Mutating a nanobody against an Aquamicrobium Hpt domain-containing protein

Target, the Hpt domain-containing protein from Aquamicrobium (possibly just one domain of it): MGDAALQAEVLGLLDDQLRTVLSTIGDASSEERAALAHGLKGAARGVGAFALAEGADAIEKAPDLDDNLRRLDELAQAVLTFIARRRNGTHNG

Starting nanobody, numbered sequentially along the chain: QVQLQESGGGLVQAGGSLRLSCAASGSDFIPNGMGWYRQAPGKQREFVAISFLGSEYYAGSVKGRFTISRDNAKNTVYLQMNSLEPEDTAVYYCNVKAGGQAYWGQGTQVTVSA

All structures and effects on binding were computed, not measured.

Step 1. Here's what L53F+Y57K did to the binder: it sharply lowered predicted affinity. In CDR2, L53 had rested against target Q17 and G39, and Y57 against target A35 and H38. The mutant had no reliable pose, so crowding by phenylalanine and loss of the tyrosine ring were only possible causes.

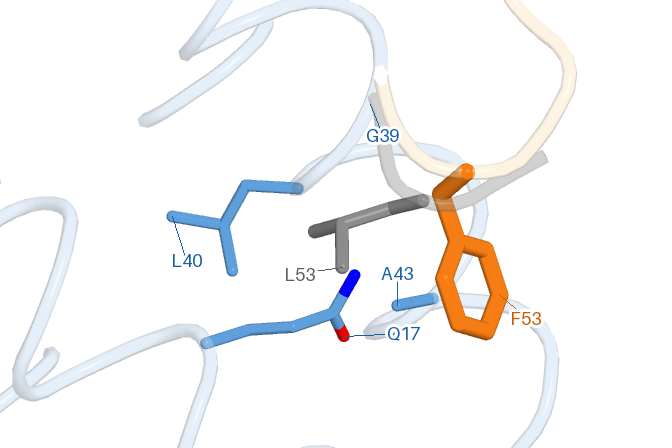
L53F near target Q17, G39, L40 and A43, with the old side chain gray, the new one orange and target residues blue. In every panel, a dashed line is a polar contact in that particular model; the description keeps to bonds found in a majority of the models.

Step 2. The binder was altered by N32S+F52P, and its modelled grip loosened greatly, leaving no trustworthy pose. N32 in CDR1 had hydrogen-bonded to target D16 and T20, while F52 in CDR2 covered target V21, L36 and G39. Serine has less reach, and proline removes the aromatic ring and constrains the backbone, so either could have hurt.

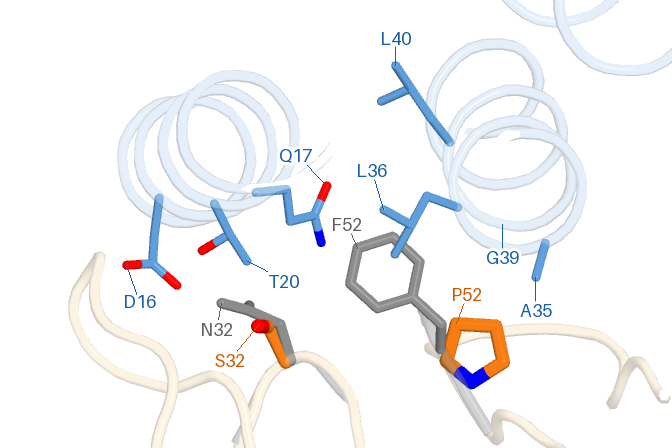
N32S+F52P laid onto the earlier pose, near target D16, T20, L36 and G39.

Step 3. S55N+G100S gave a likely better binder, by prediction, and became the parent sequence. Position 55 in CDR2 only grazed target H38 before and after. In CDR3, position 100 kept its backbone hydrogen bond to target S23 but lost the one to T20. Binder G99 switched its bonding from target D16 to T20, and binder N32 now bonded to the backbone of D16. This rearrangement may have helped, but neither mutation could be credited alone.

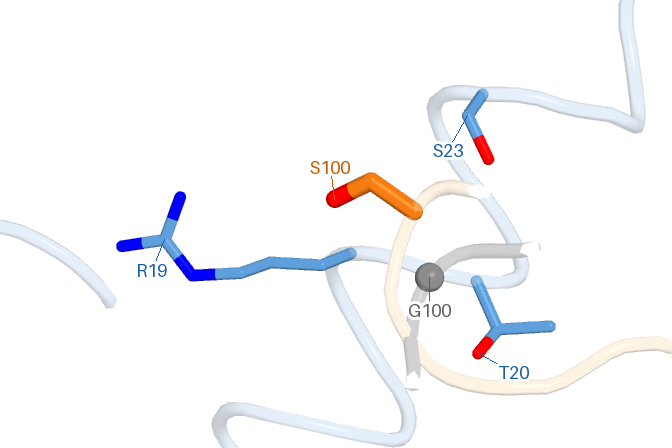
G100S beside target R19, T20 and S23.

Step 4. L53W+A59V cut predicted affinity steeply. L53 had lain against target Q17 and G39, while A59, also in CDR2, had hardly reached target E31. No convincing complex formed. Tryptophan may have been too bulky for that spot in the parent's pose, though valine's part was not separated out.

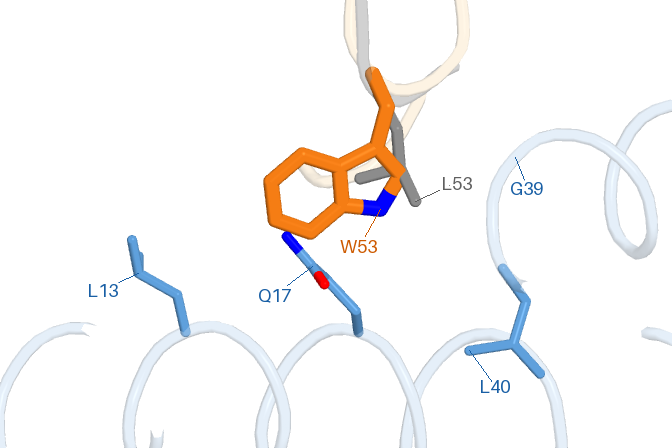
L53W laid onto the earlier pose, near target L13, Q17, G39 and L40.

Step 5. With L53F+Y57A, the computed grip was much looser and the pose again uncertain. Y57 had been packing against target A35 and H38 and hydrogen-bonding to H38, a role alanine is too small to fill. Since L53F came along as in step 1, blame could not be divided.

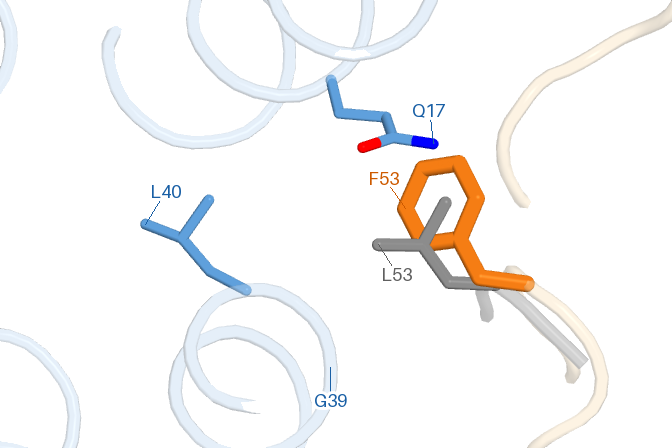
L53F laid onto the earlier pose, near target Q17, G39 and L40.

Step 6. F29S+L53W+A102S was predicted to make a far poorer binder, with no dependable pose. F29 in CDR1 had no consistent target contact, and A102 in CDR3 only brushed target T24. That made L53 the main suspect, as every aromatic replacement so far had accompanied a collapse.

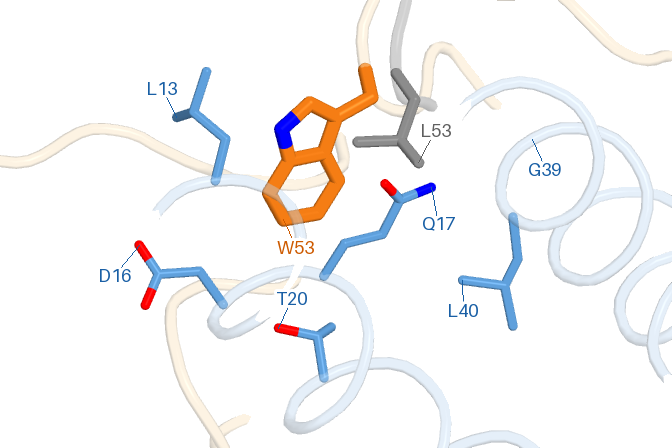
L53W near target L13, Q17, G39 and L40.

Step 7. Here's what N32L+I50Y did: it greatly lowered predicted affinity and left the pose unresolved. Leucine's side chain cannot make the hydrogen bonds that N32 had made to target T20 and the D16 backbone. I50 in CDR2 had sat just at the reach of target E32, A35 and L36, where tyrosine may not have fitted.

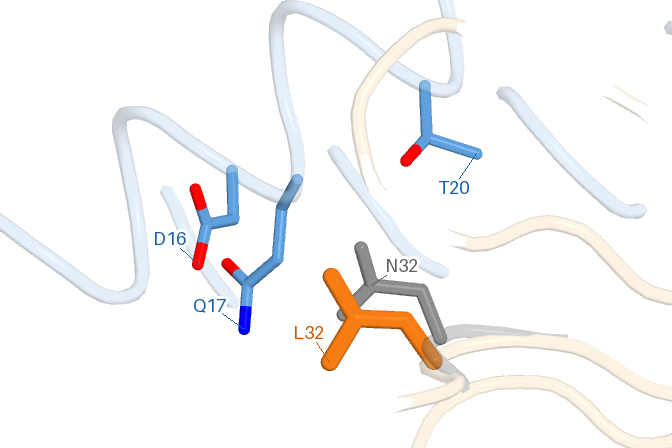
N32L laid onto the earlier pose, beside target D16, Q17 and T20.

Step 8. CDR2 was altered by G54V+E56W+A59V, and the modelled grip tightened greatly, making this the parent sequence. Positions 54 and 56 had lacked stable contacts. Now V54 packed against target G42, the W56 backbone hydrogen-bonded to target H38, and V59 pressed on target E31, which alanine had only grazed. A helical glycine like target G42 leaves an open patch that a compact hydrophobic side chain can cover.

The pose shifted too. Binder F47 and F52 gained packing on target A35, and N55 bonded to the target H38 backbone, while N32 lost its hydrogen bonds and F52 left target V21. Better seating of CDR2 plausibly outweighed those losses, with credit going to the set.

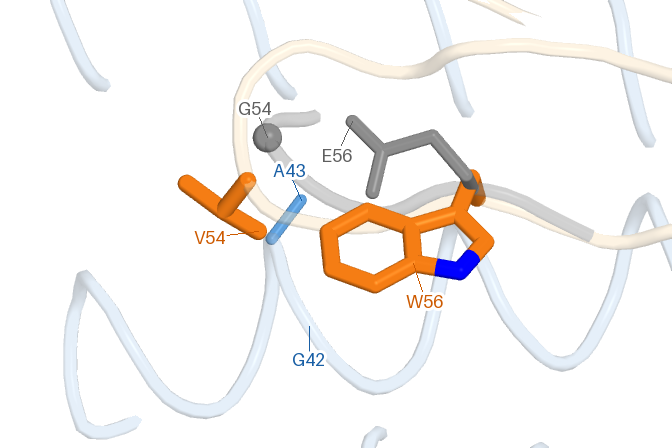
G54V+E56W near target G42 and A43, with the old binder laid onto the new pose.

Step 9. G33H+L53W+A102S gave a likely poorer binder in the prediction. H33 in CDR1 packed on target Q17 and T20, where glycine had made no lasting contact. W53 packed on target L13, which leucine now only skimmed, and position 102 stayed clear. A backbone hydrogen bond to target T20 passed from binder S100 to G99. The extra packing brought no benefit.

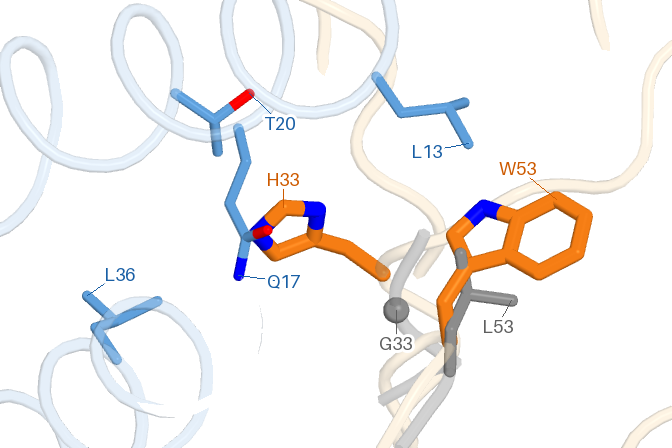
G33H+L53W near target L13, Q17, T20 and L36.

Step 10. G33H+L53W also lowered predicted affinity. H33 again met target Q17 and T20, W53 met target L13, and the same hydrogen bond moved. A102S had therefore mattered little. Burying a polar histidine may have carried a cost, but the contacts did not settle it.

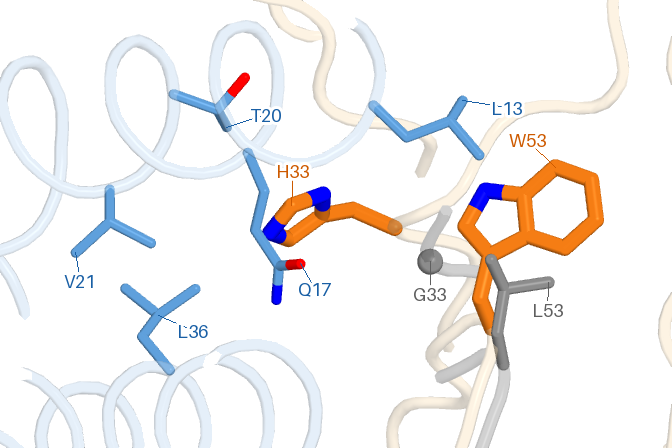
G33H+L53W near target L13, Q17, T20, V21 and L36.

Step 11. The binder was altered by F29S+L53W, and its computed grip stayed about as it was, so the parent sequence was kept. Position 29 brushed target D16 either way. W53 spread over target V10, L13 and A43 and hydrogen-bonded to Q17, while binder S100 lost its bond to target T20. The shifted pose evidently had room for tryptophan, which pointed toward G33H as the liability in steps 9 and 10.

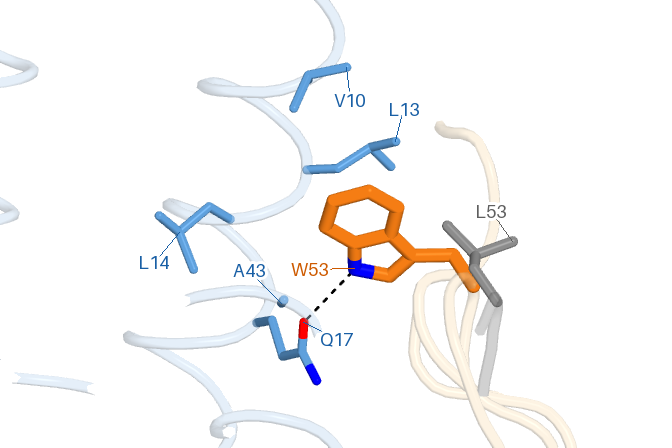
L53W among target V10, L13, L14, Q17 and A43.

Step 12. N32S+L53M+S100H made a much poorer binder, as modelled. N32 had packed on target Q17, L53 had skimmed L13, and S100 had packed on R19 with a backbone bond to T20. None of the replacements held a contact. The pose moved, also costing binder N55 and Y57 their packing on target H38 and A34, respectively. Histidine may have been too large at 100, but it was not tested alone.

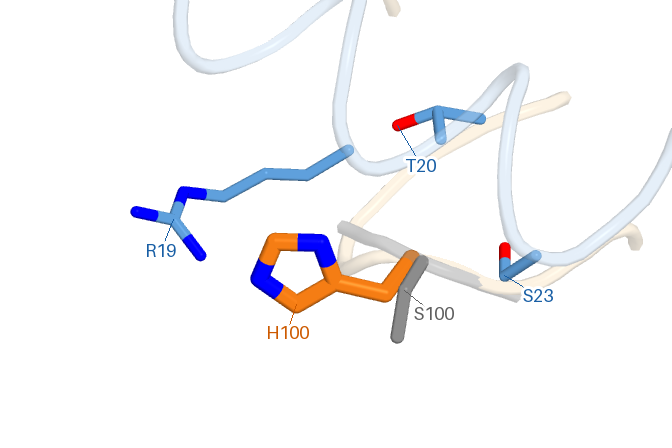
S100H near target R19, T20 and S23, with the old binder laid onto the new pose.

Step 13. Here's what L53W+A98V did: it left predicted affinity essentially unchanged and was not carried forward. W53 repeated its contacts from step 11, and V98 in CDR3 came just within reach of target D16 and T20. Binder N32 regained hydrogen bonds to both, while S100 lost its bond to target T20. Again, a larger footprint did not translate into a gain.

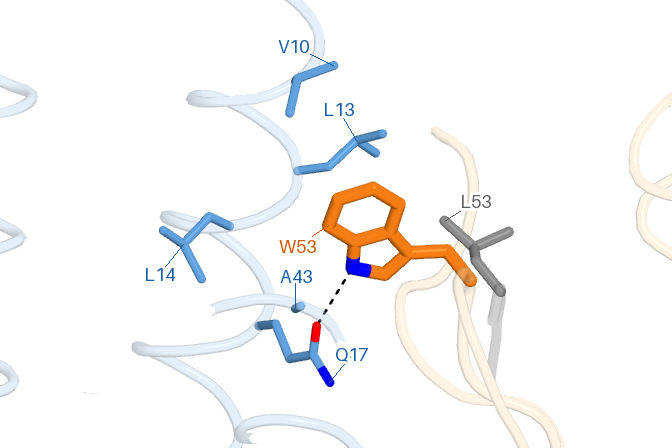
L53W beside target V10, L13, L14, Q17 and A43.

Step 14. Under F52L+Y57R, the modelled grip loosened drastically and no credible pose remained. F52 had covered target A35 and G39, and Y57 had covered A34, A35 and H38. Flat rings suit a helix face rich in alanine and glycine, and leucine and arginine probably could not reproduce that fit.

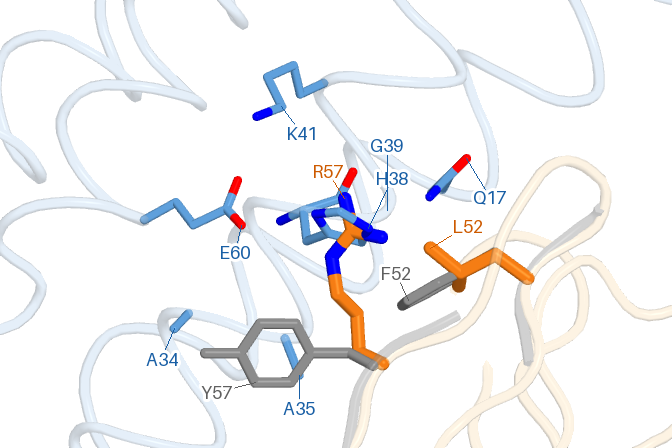
F52L+Y57R laid onto the earlier pose, near target A34, A35, H38 and G39.

Step 15. Y57V+Q101S was predicted to bind far more poorly, again without a settled pose. Q101 in CDR3 had only grazed target T20, so losing Y57's broad contact with target A34, A35 and H38 was the likelier cause. Every replacement of that tyrosine had come with a large drop, though always alongside another mutation.

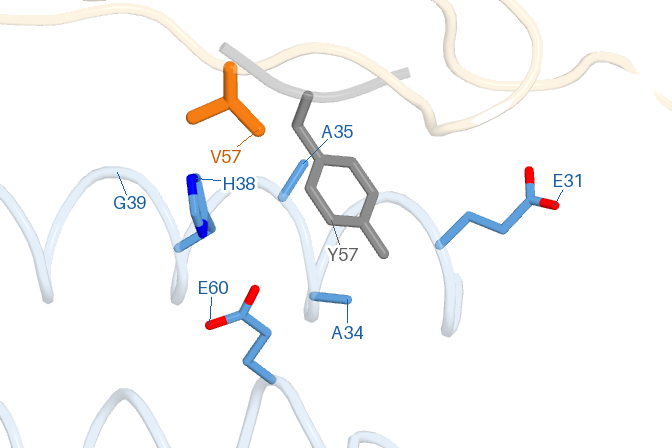
Y57V near target E31, A34, A35 and H38.

Step 16. Y58I+S100A raised predicted affinity and became the parent sequence. Y58 in CDR2 had brushed target E31, and isoleucine made no regular contact. A100 only skimmed target R19, T20 and S23, giving up S100's packing and backbone bond. Meanwhile binder N32 hydrogen-bonded to target D16 and T20, and L53 packed on target L13. Any benefit therefore seemed indirect.

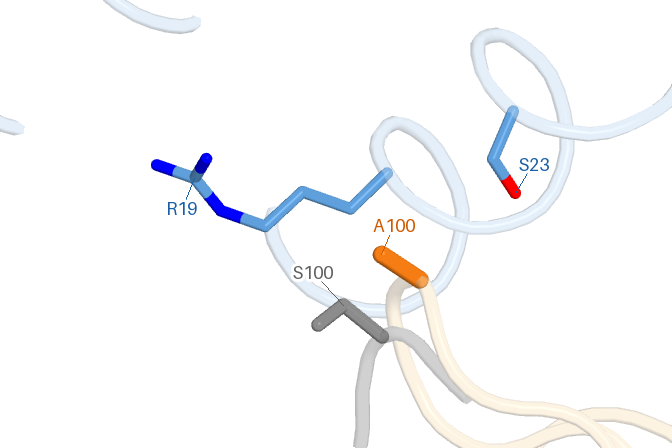
S100A near target R19 and S23, with the old binder laid onto the new pose.

Step 17. The binder was altered by V59A+A100G, and its computed grip stayed roughly the same, so the parent sequence stood. A59 touched target E31 more lightly than valine had, and G100 remained at the fringe. Binder I30 gained packing on target L13, while F47 left target E32 and G99 lost its bonds to target T20. Neither V59 nor A100 appeared essential.

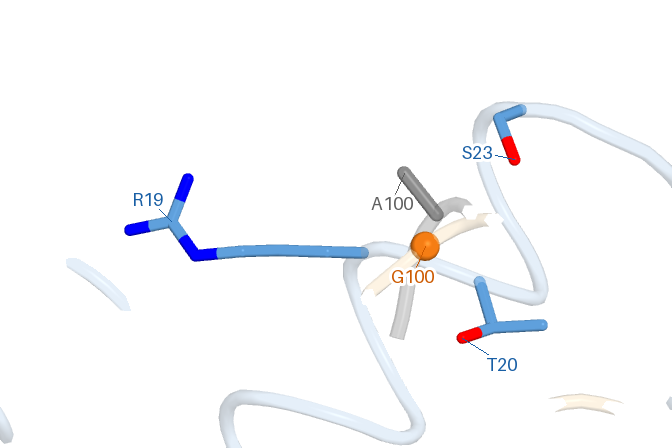
A100G beside target R19, T20 and S23.

The best design came from step 16. It carried G54V+S55N+E56W+Y58I+A59V+G100A, had a confidently modelled interface, and was predicted to bind far better than the start.

Final sequence: QVQLQESGGGLVQAGGSLRLSCAASGSDFIPNGMGWYRQAPGKQREFVAISFLVNWYIVGSVKGRFTISRDNAKNTVYLQMNSLEPEDTAVYYCNVKAGAQAYWGQGTQVTVSA

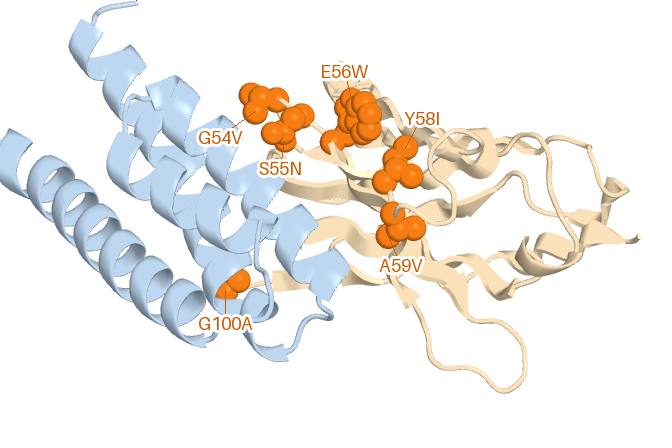
The final complex, with the target pale blue, the binder pale orange and side chains that differ from the start as orange spheres.

The predictions favored covering the target's helical stretch from E31 to G42. Aromatic binder residues F47, F52 and Y57 lay over target A35 and its neighbors, and V54 covered target G42. N55 and the W56 backbone hydrogen-bonded at target H38, while framework Y37 and the G60 backbone bonded to target E32 and E31, respectively.

On the other helix, the predictions favored polar partners for target D16 and T20, supplied by binder N32 and the G99 backbone, with K97 packing on target T20 and L36. Small residues suited binder position 100, and leucine was enough at 53 to reach target L13. Tryptophan there was tolerated only after the pose shifted, without a predicted gain. The mutations to avoid, all judged in combinations, were replacements of binder N32, F52 or Y57 and added bulk at 33, 50 or 100.